# Fitting a nanobody to a helix and loop site on a Lentimonas protein

Small alanine side chains give a binder little to grip, and the polar groups around them are costly to bury without a partner. This site poses both problems: it combines alanine-bearing helical surface with charged side chains and a neighbouring loop. The target is an unannotated protein from unclassified Lentimonas, possibly a single domain of it, and the binder is a 125-residue nanobody.

Target sequence: MSSASTYKTTTAPHRRSTPKPKEFTPTAANIQALREALSLSKAAFAREVGVSPASINNWEKKTGTLNIHPDSLKKLKRLYESKEQ

Starting nanobody: QVQLVESGGGSVQAGGSLRLSCAASGRTDSIKFMAWFRQAPGKERENVAVITRRTGRTYYAESVKGRFTISRDNAKNTVYLQMNSLKPEDTAVYYCAAVTRLPGDLFAAEGYDYWGQGTQVTVSS

This is the structural model for those sequences.
């Protein structure tokens, strides 16, 4: 049983430099963190994602599951991938 | 490289409070996010709270909102978790975590590269 960065794999324990998952998970917090990492206003971010600024407001305020059109999700993932580099 | 050390765990009766500390050392200026996670026996590690280094924005798991507060002291490179109104279901090992880049999911353990050893919190009825 071991880990890792944490848990537990054994002895040499830790520390993985393995690449982190590259998938973007579209939750309110993750969208807000992405927008802030890009240093974009809600209006500018909305233009990049192809939605209205009201959609960005609603996404960032919602608790729970977001309903995001597949085309917008693709643009969010592309923005995340560009920032990760 | 970043090292994290948690402290402040212990045993407390339900309704009580504890404050956890996480002291960061090493290249702390490269940290972008710090978080608390917890793992109860037989369960998967779950996020409790996240704080951004630059703006101090905070995020909380729904189960702890209104009861727990994450905060930071930049001068000491330390993050805290104030836990109030503790319940037996809060019993777990609590871990401090940090990352130096934007993860794809702030709430997933896989997004964090640096971890402390954990501190036990036990809440009895």
């Amino acid at each position: 049983m071991s880990s890792a960065s944490t848990y537990k794999t054994t002895t040499a324990p830790h520390r993985r430099s393995t690449p982190k998952p590259k998938e973007f998970t579209p939750t309110a917090a993750n969208i807000q963190a992405l927008r802030e990492a890009l240093s974009l206003s809600k209006a500018a971010f909305a233009r990049e994602v192809g939605v209205s600024p009201a959609s960005i407001n609603n996404w960032e305020k919602k608790t729970g599951t977001l309903n995001i059109h597949p085309d917008s999700l693709k643009k969010l993932k592309r923005l995340y991938e560009s920032k990760e580099q | 490289q970043v090292q994290l050390v948690e402290s402040g765990g212990g045993s407390v009766q339900a309704g009580g409070s504890l404050r956890l500390s996480c002291a960061a050392s090493g290249r702390t200026d490269s940290i972008k996010f710090m978080a608390w996670f917890r793992q109860a026996p037989g369960k998967e590690r779950e996020n409790v709270a996240v704080i951004t280094r630059r703006t101090g924005r905070t995020y909380y798991a729904e189960s702890v909102k209104g009861r727990f507060t994450i905060s930071r002291d930049n001068a000491k490179n330390t993050v805290y978790l104030q836990m109030n109104s503790l319940k037996p279901e809060d019993t777990a090992v609590y871990y401090c975590a940090a990352v130096t880049r934007l993860p794809g999911d702030l709430f997933a353990a896989e997004g964090y590269d640096y971890w402390g050893q954990g501190t036990q919190v036990t809440v009895s009825s």

All structures and outcomes here are computed, and none has been checked by experiment. Numbering runs sequentially along each chain and follows no antibody scheme. Every substitution is in the binder, and each variant is compared with the reference, the best design up to that point.

At the start, the binder's CDR1 and CDR2 loops meet the target helix carrying A29, Q32, A33 and E36. CDR3 shares that helix and also reaches target T25 and Y80.

## Y to Q at position 112, D to W at position 113

This pair is predicted to be strongly damaging. The original CDR3 residues only graze target S5 and K20, yet the variant has no reliable pose. Such light contacts do not explain the loss.

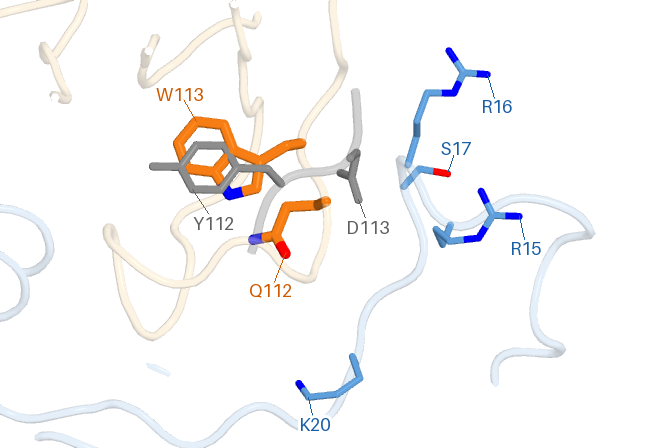
Substitutions at 112 and 113 with target R15, R16, S17 and K20; in close-ups, old side chains are gray, new ones orange and target residues blue. Only one of the repeated predictions is pictured each time, with dashes for its possible hydrogen bonds; the text goes by what most predictions agree on, which may be fewer bonds.

## Y to P at position 59

Proline is predicted to do severe damage. Y59, in CDR2, rests on target A29 and hydrogen bonds to Q32. Proline keeps only the A29 contact, and the pose moves. The missing hydroxyl and a constrained backbone may both contribute.

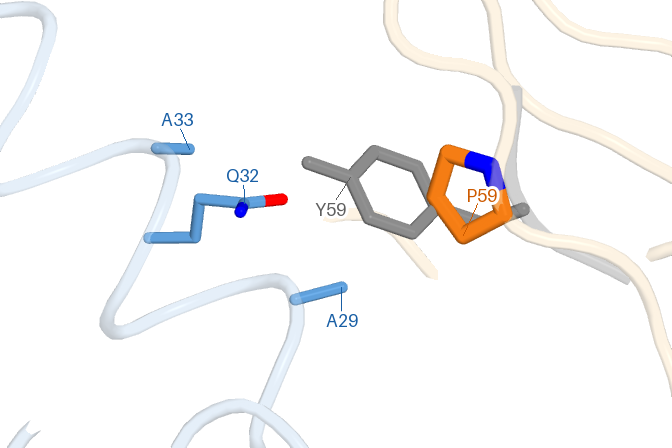
Y to P at position 59, with target A29, Q32 and A33.

## R to Y at position 57

The prediction is again strongly damaging. Both side chains lie against target Q32 from CDR2, but only arginine forms a salt bridge with E36. The pose shifts, and the lost charge pairing is the likely cost.

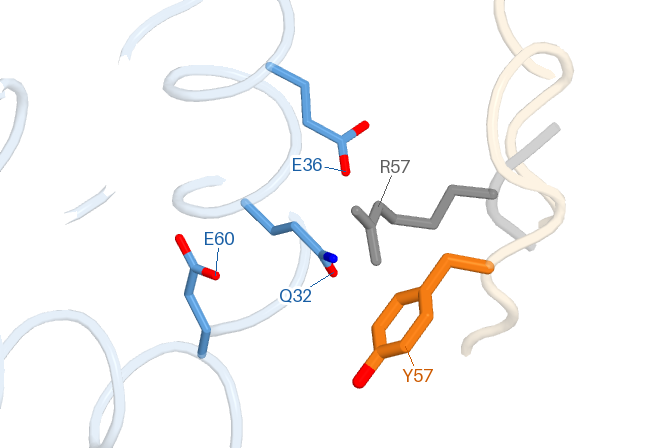
R to Y at position 57, with target Q32, E36 and E60.

## F to Y at position 107

This substitution is predicted to be tolerated, leaving the reference unchanged. Either ring sits against target A29 from CDR3. Although the pose adjusts, the added hydroxyl finds no partner.

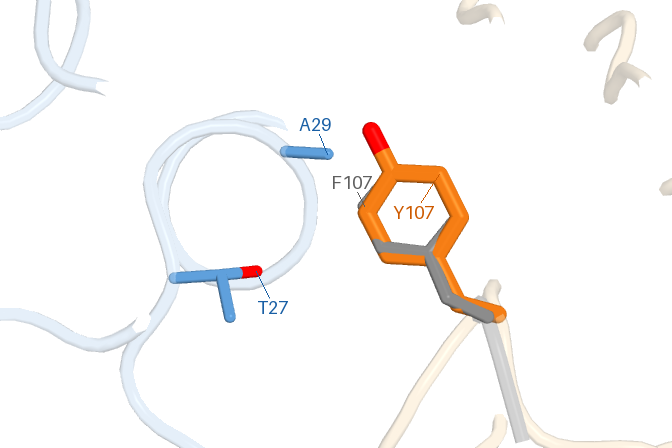
F to Y at position 107, with target T27 and A29.

## A to D at position 108, G to D at position 111

Together these are predicted to be advantageous, and the variant becomes the reference. In CDR3, position 108 has no lasting target contact before or after, while 111 trades a faint touch on target K20 for one on K22. In the shifted pose, binder L102 gains target A37 and binder F107 leaves A29. Negative charge near the lysines may help, but neither aspartate can be credited separately.

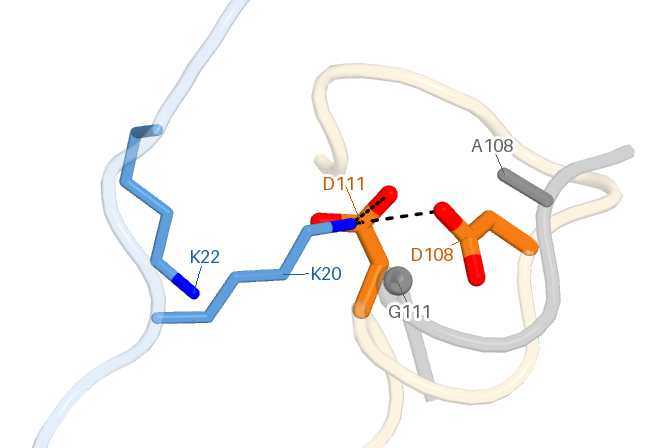
Aspartate substitutions at 108 and 111, with target K20 and K22.

## T to R at position 55, P to Y at position 103

Heavy damage is predicted. T55 in CDR2 hydrogen bonds to target E36, and P103 in CDR3 brushes Y80. The variant cannot be placed with confidence, so the fault could lie with a lost hydrogen bond, an altered loop or both.

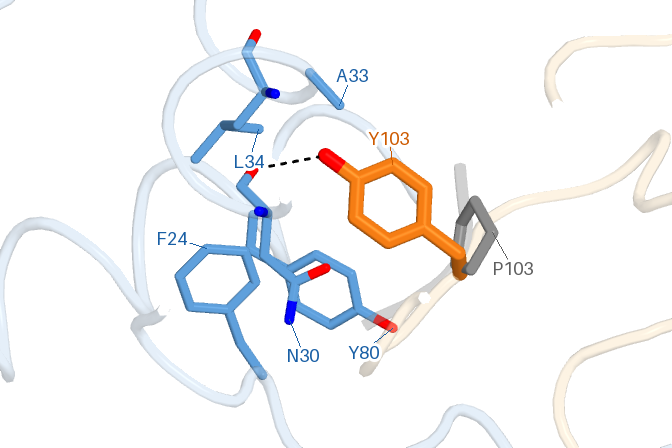
P to Y at position 103, with target F24, N30, A33, L34 and Y80.

## R to L at position 101, Y to D at position 114

These CDR3 substitutions are predicted to be tolerated, and the reference stays. R101 lies against the like-charged target K22, whereas leucine only skims E84. Position 114 makes no stable contact either way. Relieved repulsion may offset lost packing.

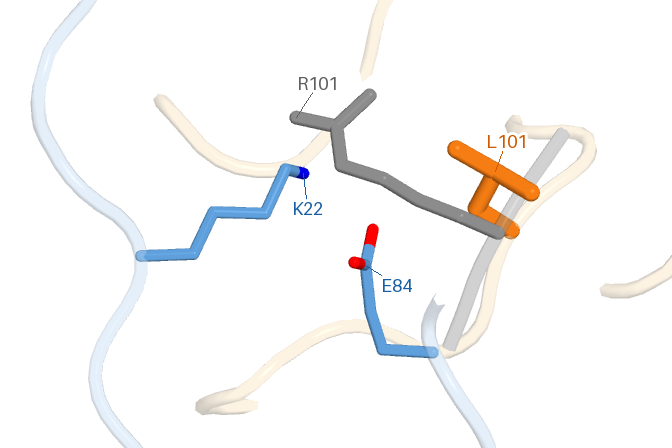
R to L at position 101, with target K22 and E84.

## T to S at position 100, L to F at position 102

This CDR3 pair is predicted to be damaging. Position 100 has no lasting contact in either form. F102 keeps leucine's packing on target A33, L34, A37 and Y80 and adds Q85, but its backbone hydrogen bond to Y80 is lost. Binder F107 regains A29, while Y59 stops packing on Q32. Wider contact may not repay the missing bond.

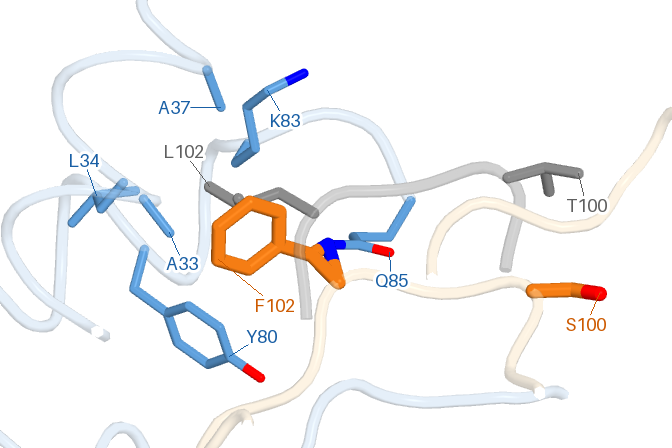
Substitutions at 100 and 102, with target A33, L34, A37, Y80, K83 and Q85.

## Y to K at position 59, L to Q at position 106

The variant is predicted to be severely damaging. Binder Y59 covers target A29 and bonds to Q32, while L106 in CDR3 covers A29 and A33. No trustworthy pose remains, plausibly because flexible polar side chains suit these alanines poorly.

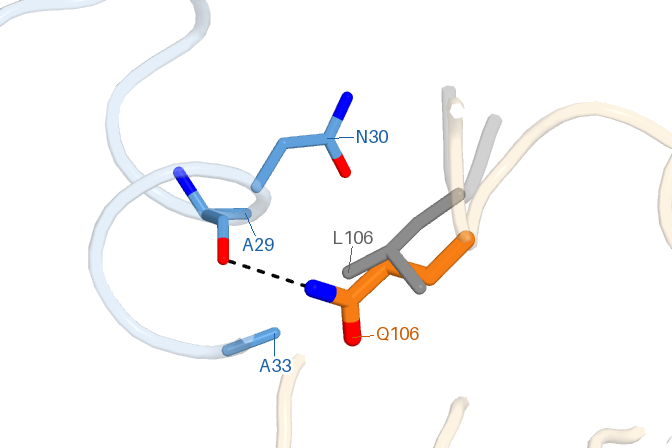
L to Q at position 106, with target A29, N30 and A33.

## L to I at position 106

Isoleucine is predicted to be advantageous and joins the reference. It keeps the backbone hydrogen bond to target N30 and the A33 contact, but releases A29. Binder F33 gains target A37, and binder R54 packs against and bonds to S39. Meanwhile L102 leaves target A33, and G104 loses a backbone bond to N30. Branching nearer the backbone seems to reseat the binder favorably.

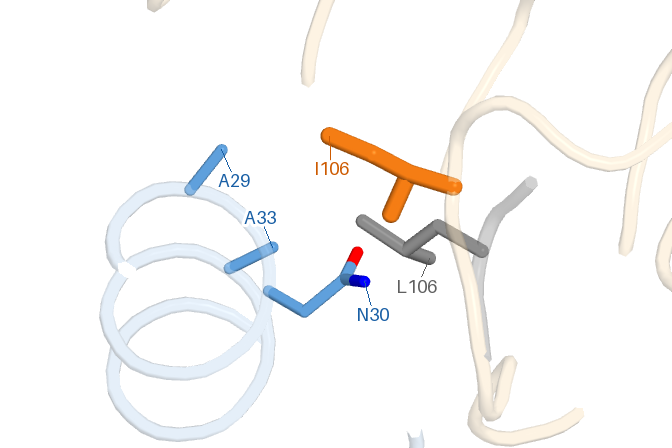
L to I at position 106, with target A29, N30 and A33.

## L to F at position 102, A to P at position 109

The prediction for this pair is damaging. F102 gains target A33 and A37 but gives up E84 and the backbone bond to Y80. Proline, also in CDR3, loses a faint touch on target Y7. Binder F33, R54 and I106 each lose packing, suggesting a poorer overall fit.

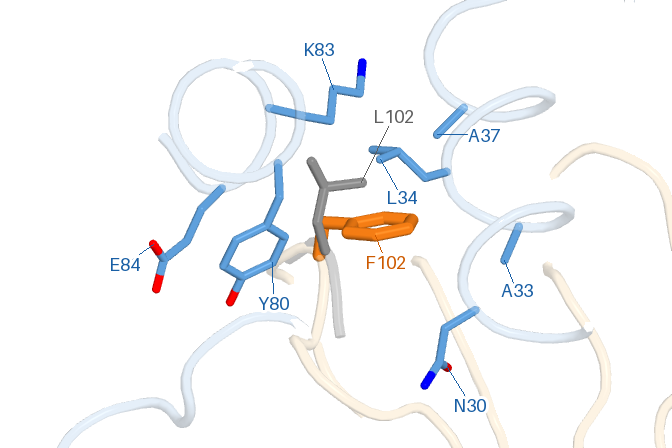
L to F at position 102, with target A33, L34, A37, Y80, K83 and E84.

## R to K at position 54, T to A at position 58

These CDR2 substitutions are predicted to be advantageous, and both are carried forward. Lysine keeps arginine's hydrogen bond to target S39, without the packing, and bonds to the backbone of A37 instead of E36. Position 58 has no stable contact before or after, and binder L102 leaves target L34. The shorter donor may fit this helix end better, though its effect is not isolated.

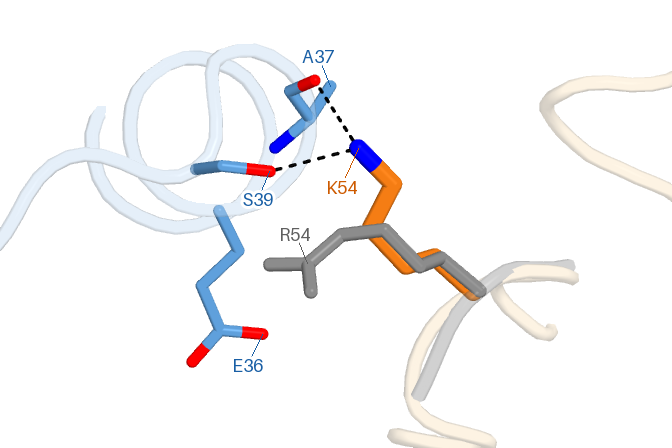
R to K at position 54, with the old binder laid onto the new pose and target E36, A37 and S39.

## K to L at position 32, L to F at position 102

This combination is predicted to be damaging. Binder position 32, in CDR1, has no lasting contact either way. F102 spreads over target A33, L34, A37 and Y80, again losing E84 and the Y80 backbone bond, while binder I106 leaves A33.

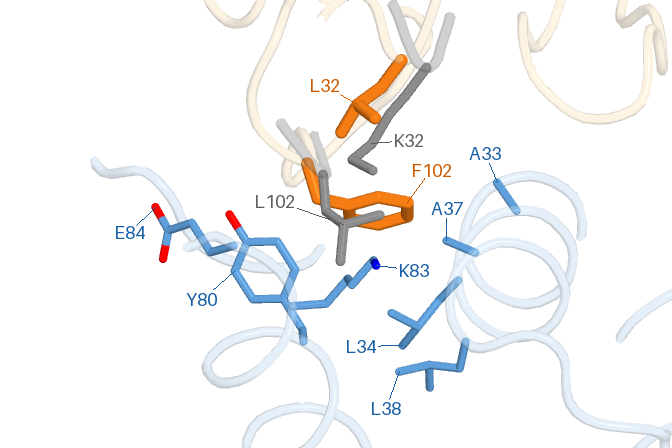
Substitutions at 32 and 102, with target A33, L34, A37, Y80, K83 and E84.

## G to R at position 104, Y to D at position 112

A strongly damaging result is predicted. In CDR3, R104 keeps glycine's backbone pairing with target T25 and adds packing on K22, E23 and Y80, while position 112 stays without stable contact. Both 104 and 102 lose their backbone bonds to Y80, and binder F33 leaves target A33. Gains by binder T52 and L102 do not compensate. Arginine may crowd the loop, although D112 could share the blame.

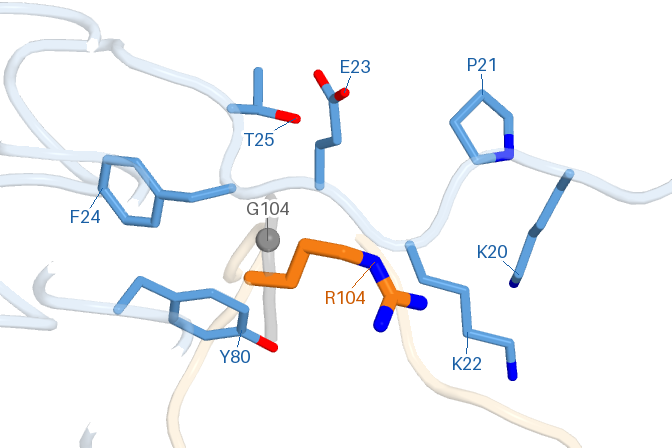
G to R at position 104, with target K22, E23, F24, T25 and Y80.

## R to L at position 57, D to L at position 105

These leucines are predicted to be highly damaging. Binder R57 pairs with target E36, and D105 in CDR3 rests on T25 and hydrogen bonds to N30. Leucine can supply neither polar interaction, which may be why no dependable pose emerges.

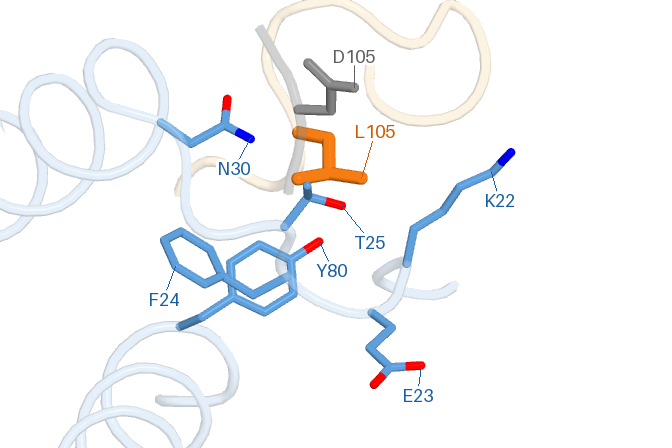
D to L at position 105, with target T25, N30 and Y80.

## L to F at position 102

On its own, phenylalanine is predicted to be damaging. It again covers target A33, L34, A37, Y80 and K83, at the expense of E84, the Y80 backbone bond and binder I106's contact with A33. The larger ring probably pushes CDR3 out of register.

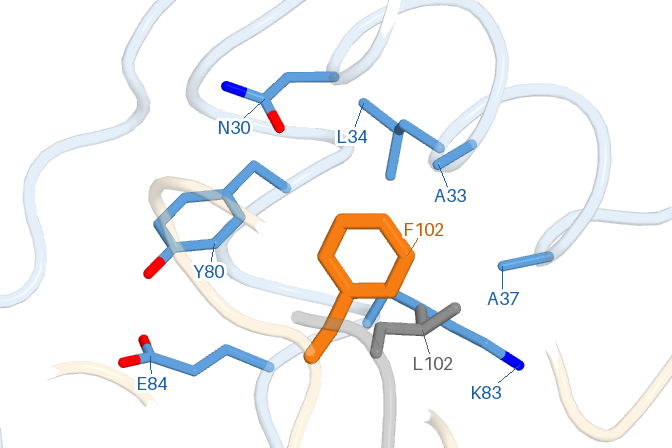
L to F at position 102, with target A33, L34, A37, Y80, K83 and E84.

## F to Y at position 33, Y to F at position 112

This exchange is predicted to be severely damaging. Binder Y33, in CDR1, keeps its packing on target A33 and adds a hydrogen bond to that residue's backbone. Position 112 has no lasting contact either way. The pose moves, but the contacts do not account for the loss.

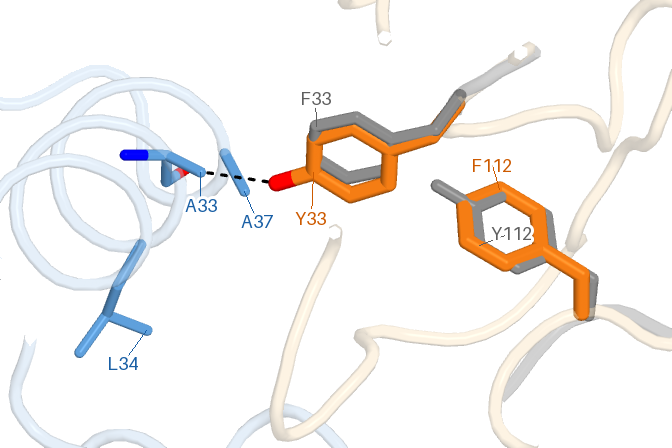
Substitutions at 33 and 112, with target A33, L34 and A37.

## P to Y at position 103, A to P at position 109

Severe damage is predicted for this CDR3 pair. P103 only grazes target Y80 and A109 has no stable contact, yet the variant lacks a credible pose. Removing one proline and adding another may reshape the loop.

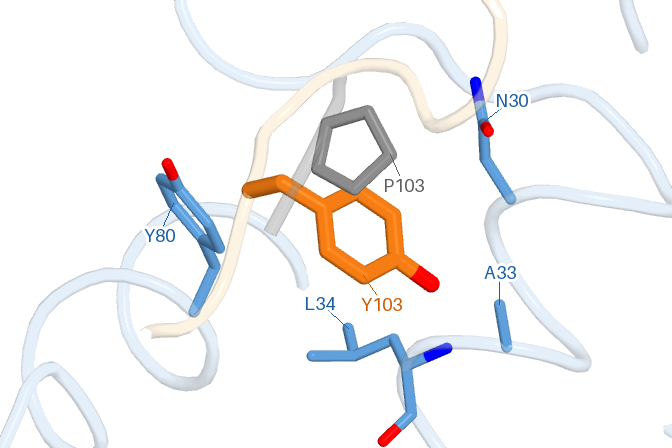
P to Y at position 103, with target N30, A33, L34 and Y80.

## T to V at position 52, L to F at position 102

This pair is predicted to be tolerated, so the reference stands. In CDR2, valine packs on target E36 where threonine had no steady contact. F102 now meets L34, A37, L38 and K83 while keeping the Y80 backbone bond, and binder Y59 gains packing and a hydrogen bond at target A33. Since F102 alone is damaging, valine appears to compensate, perhaps by allowing a pose that preserves the Y80 bond.

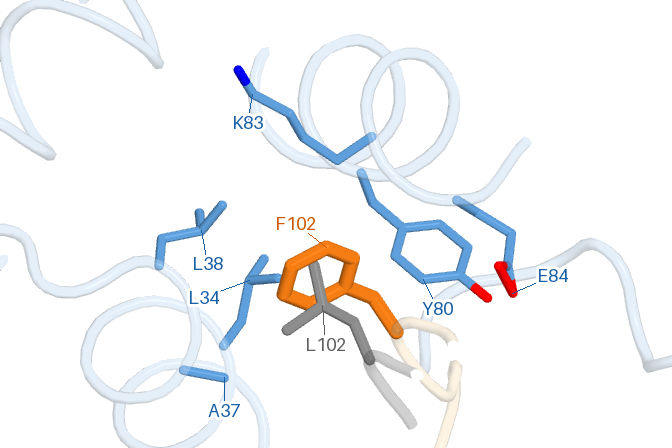
L to F at position 102, with target L34, A37, L38, Y80, K83 and E84.

## The resulting design

The best design carries K54, A58, I106, D108 and D111. Its interface is confidently modelled and predicted to be far better than the starting one.

Final nanobody: QVQLVESGGGSVQAGGSLRLSCAASGRTDSIKFMAWFRQAPGKERENVAVITRKTGRAYYAESVKGRFTISRDNAKNTVYLQMNSLKPEDTAVYYCAAVTRLPGDIFDAEDYDYWGQGTQVTVSS

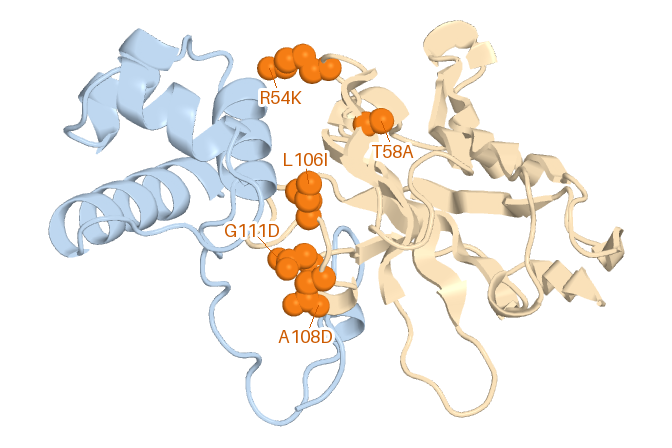
The final complex, with the target pale blue, the binder pale orange and side chains that differ from the start as orange spheres.

## What this target wants from a binder

The predictions favor nonpolar cover for the target's alanines: binder F33 and I106 on A33, with Y59 and an aromatic residue at 107 on A29. Around these they favor matched polar partners. Binder R57 and T55 engage target E36, Y59 bonds to Q32, K54 to A37 and S39, and D105 to N30. The acidic pair at 108 and 111 is also favored, with D111 lying against target K22.

CDR3 works largely through its backbone, with L102 and G104 bonding to target Y80, G104 to T25 and I106 to N30. The predictions disfavor removing the charge at 57, placing proline at 59, or enlarging 102 without a compensating change. Variants that alter P103, G104 or Y112 all fare poorly, though always alongside another substitution. Extra contacts generally do not pay when they cost the backbone hydrogen bonds to Y80.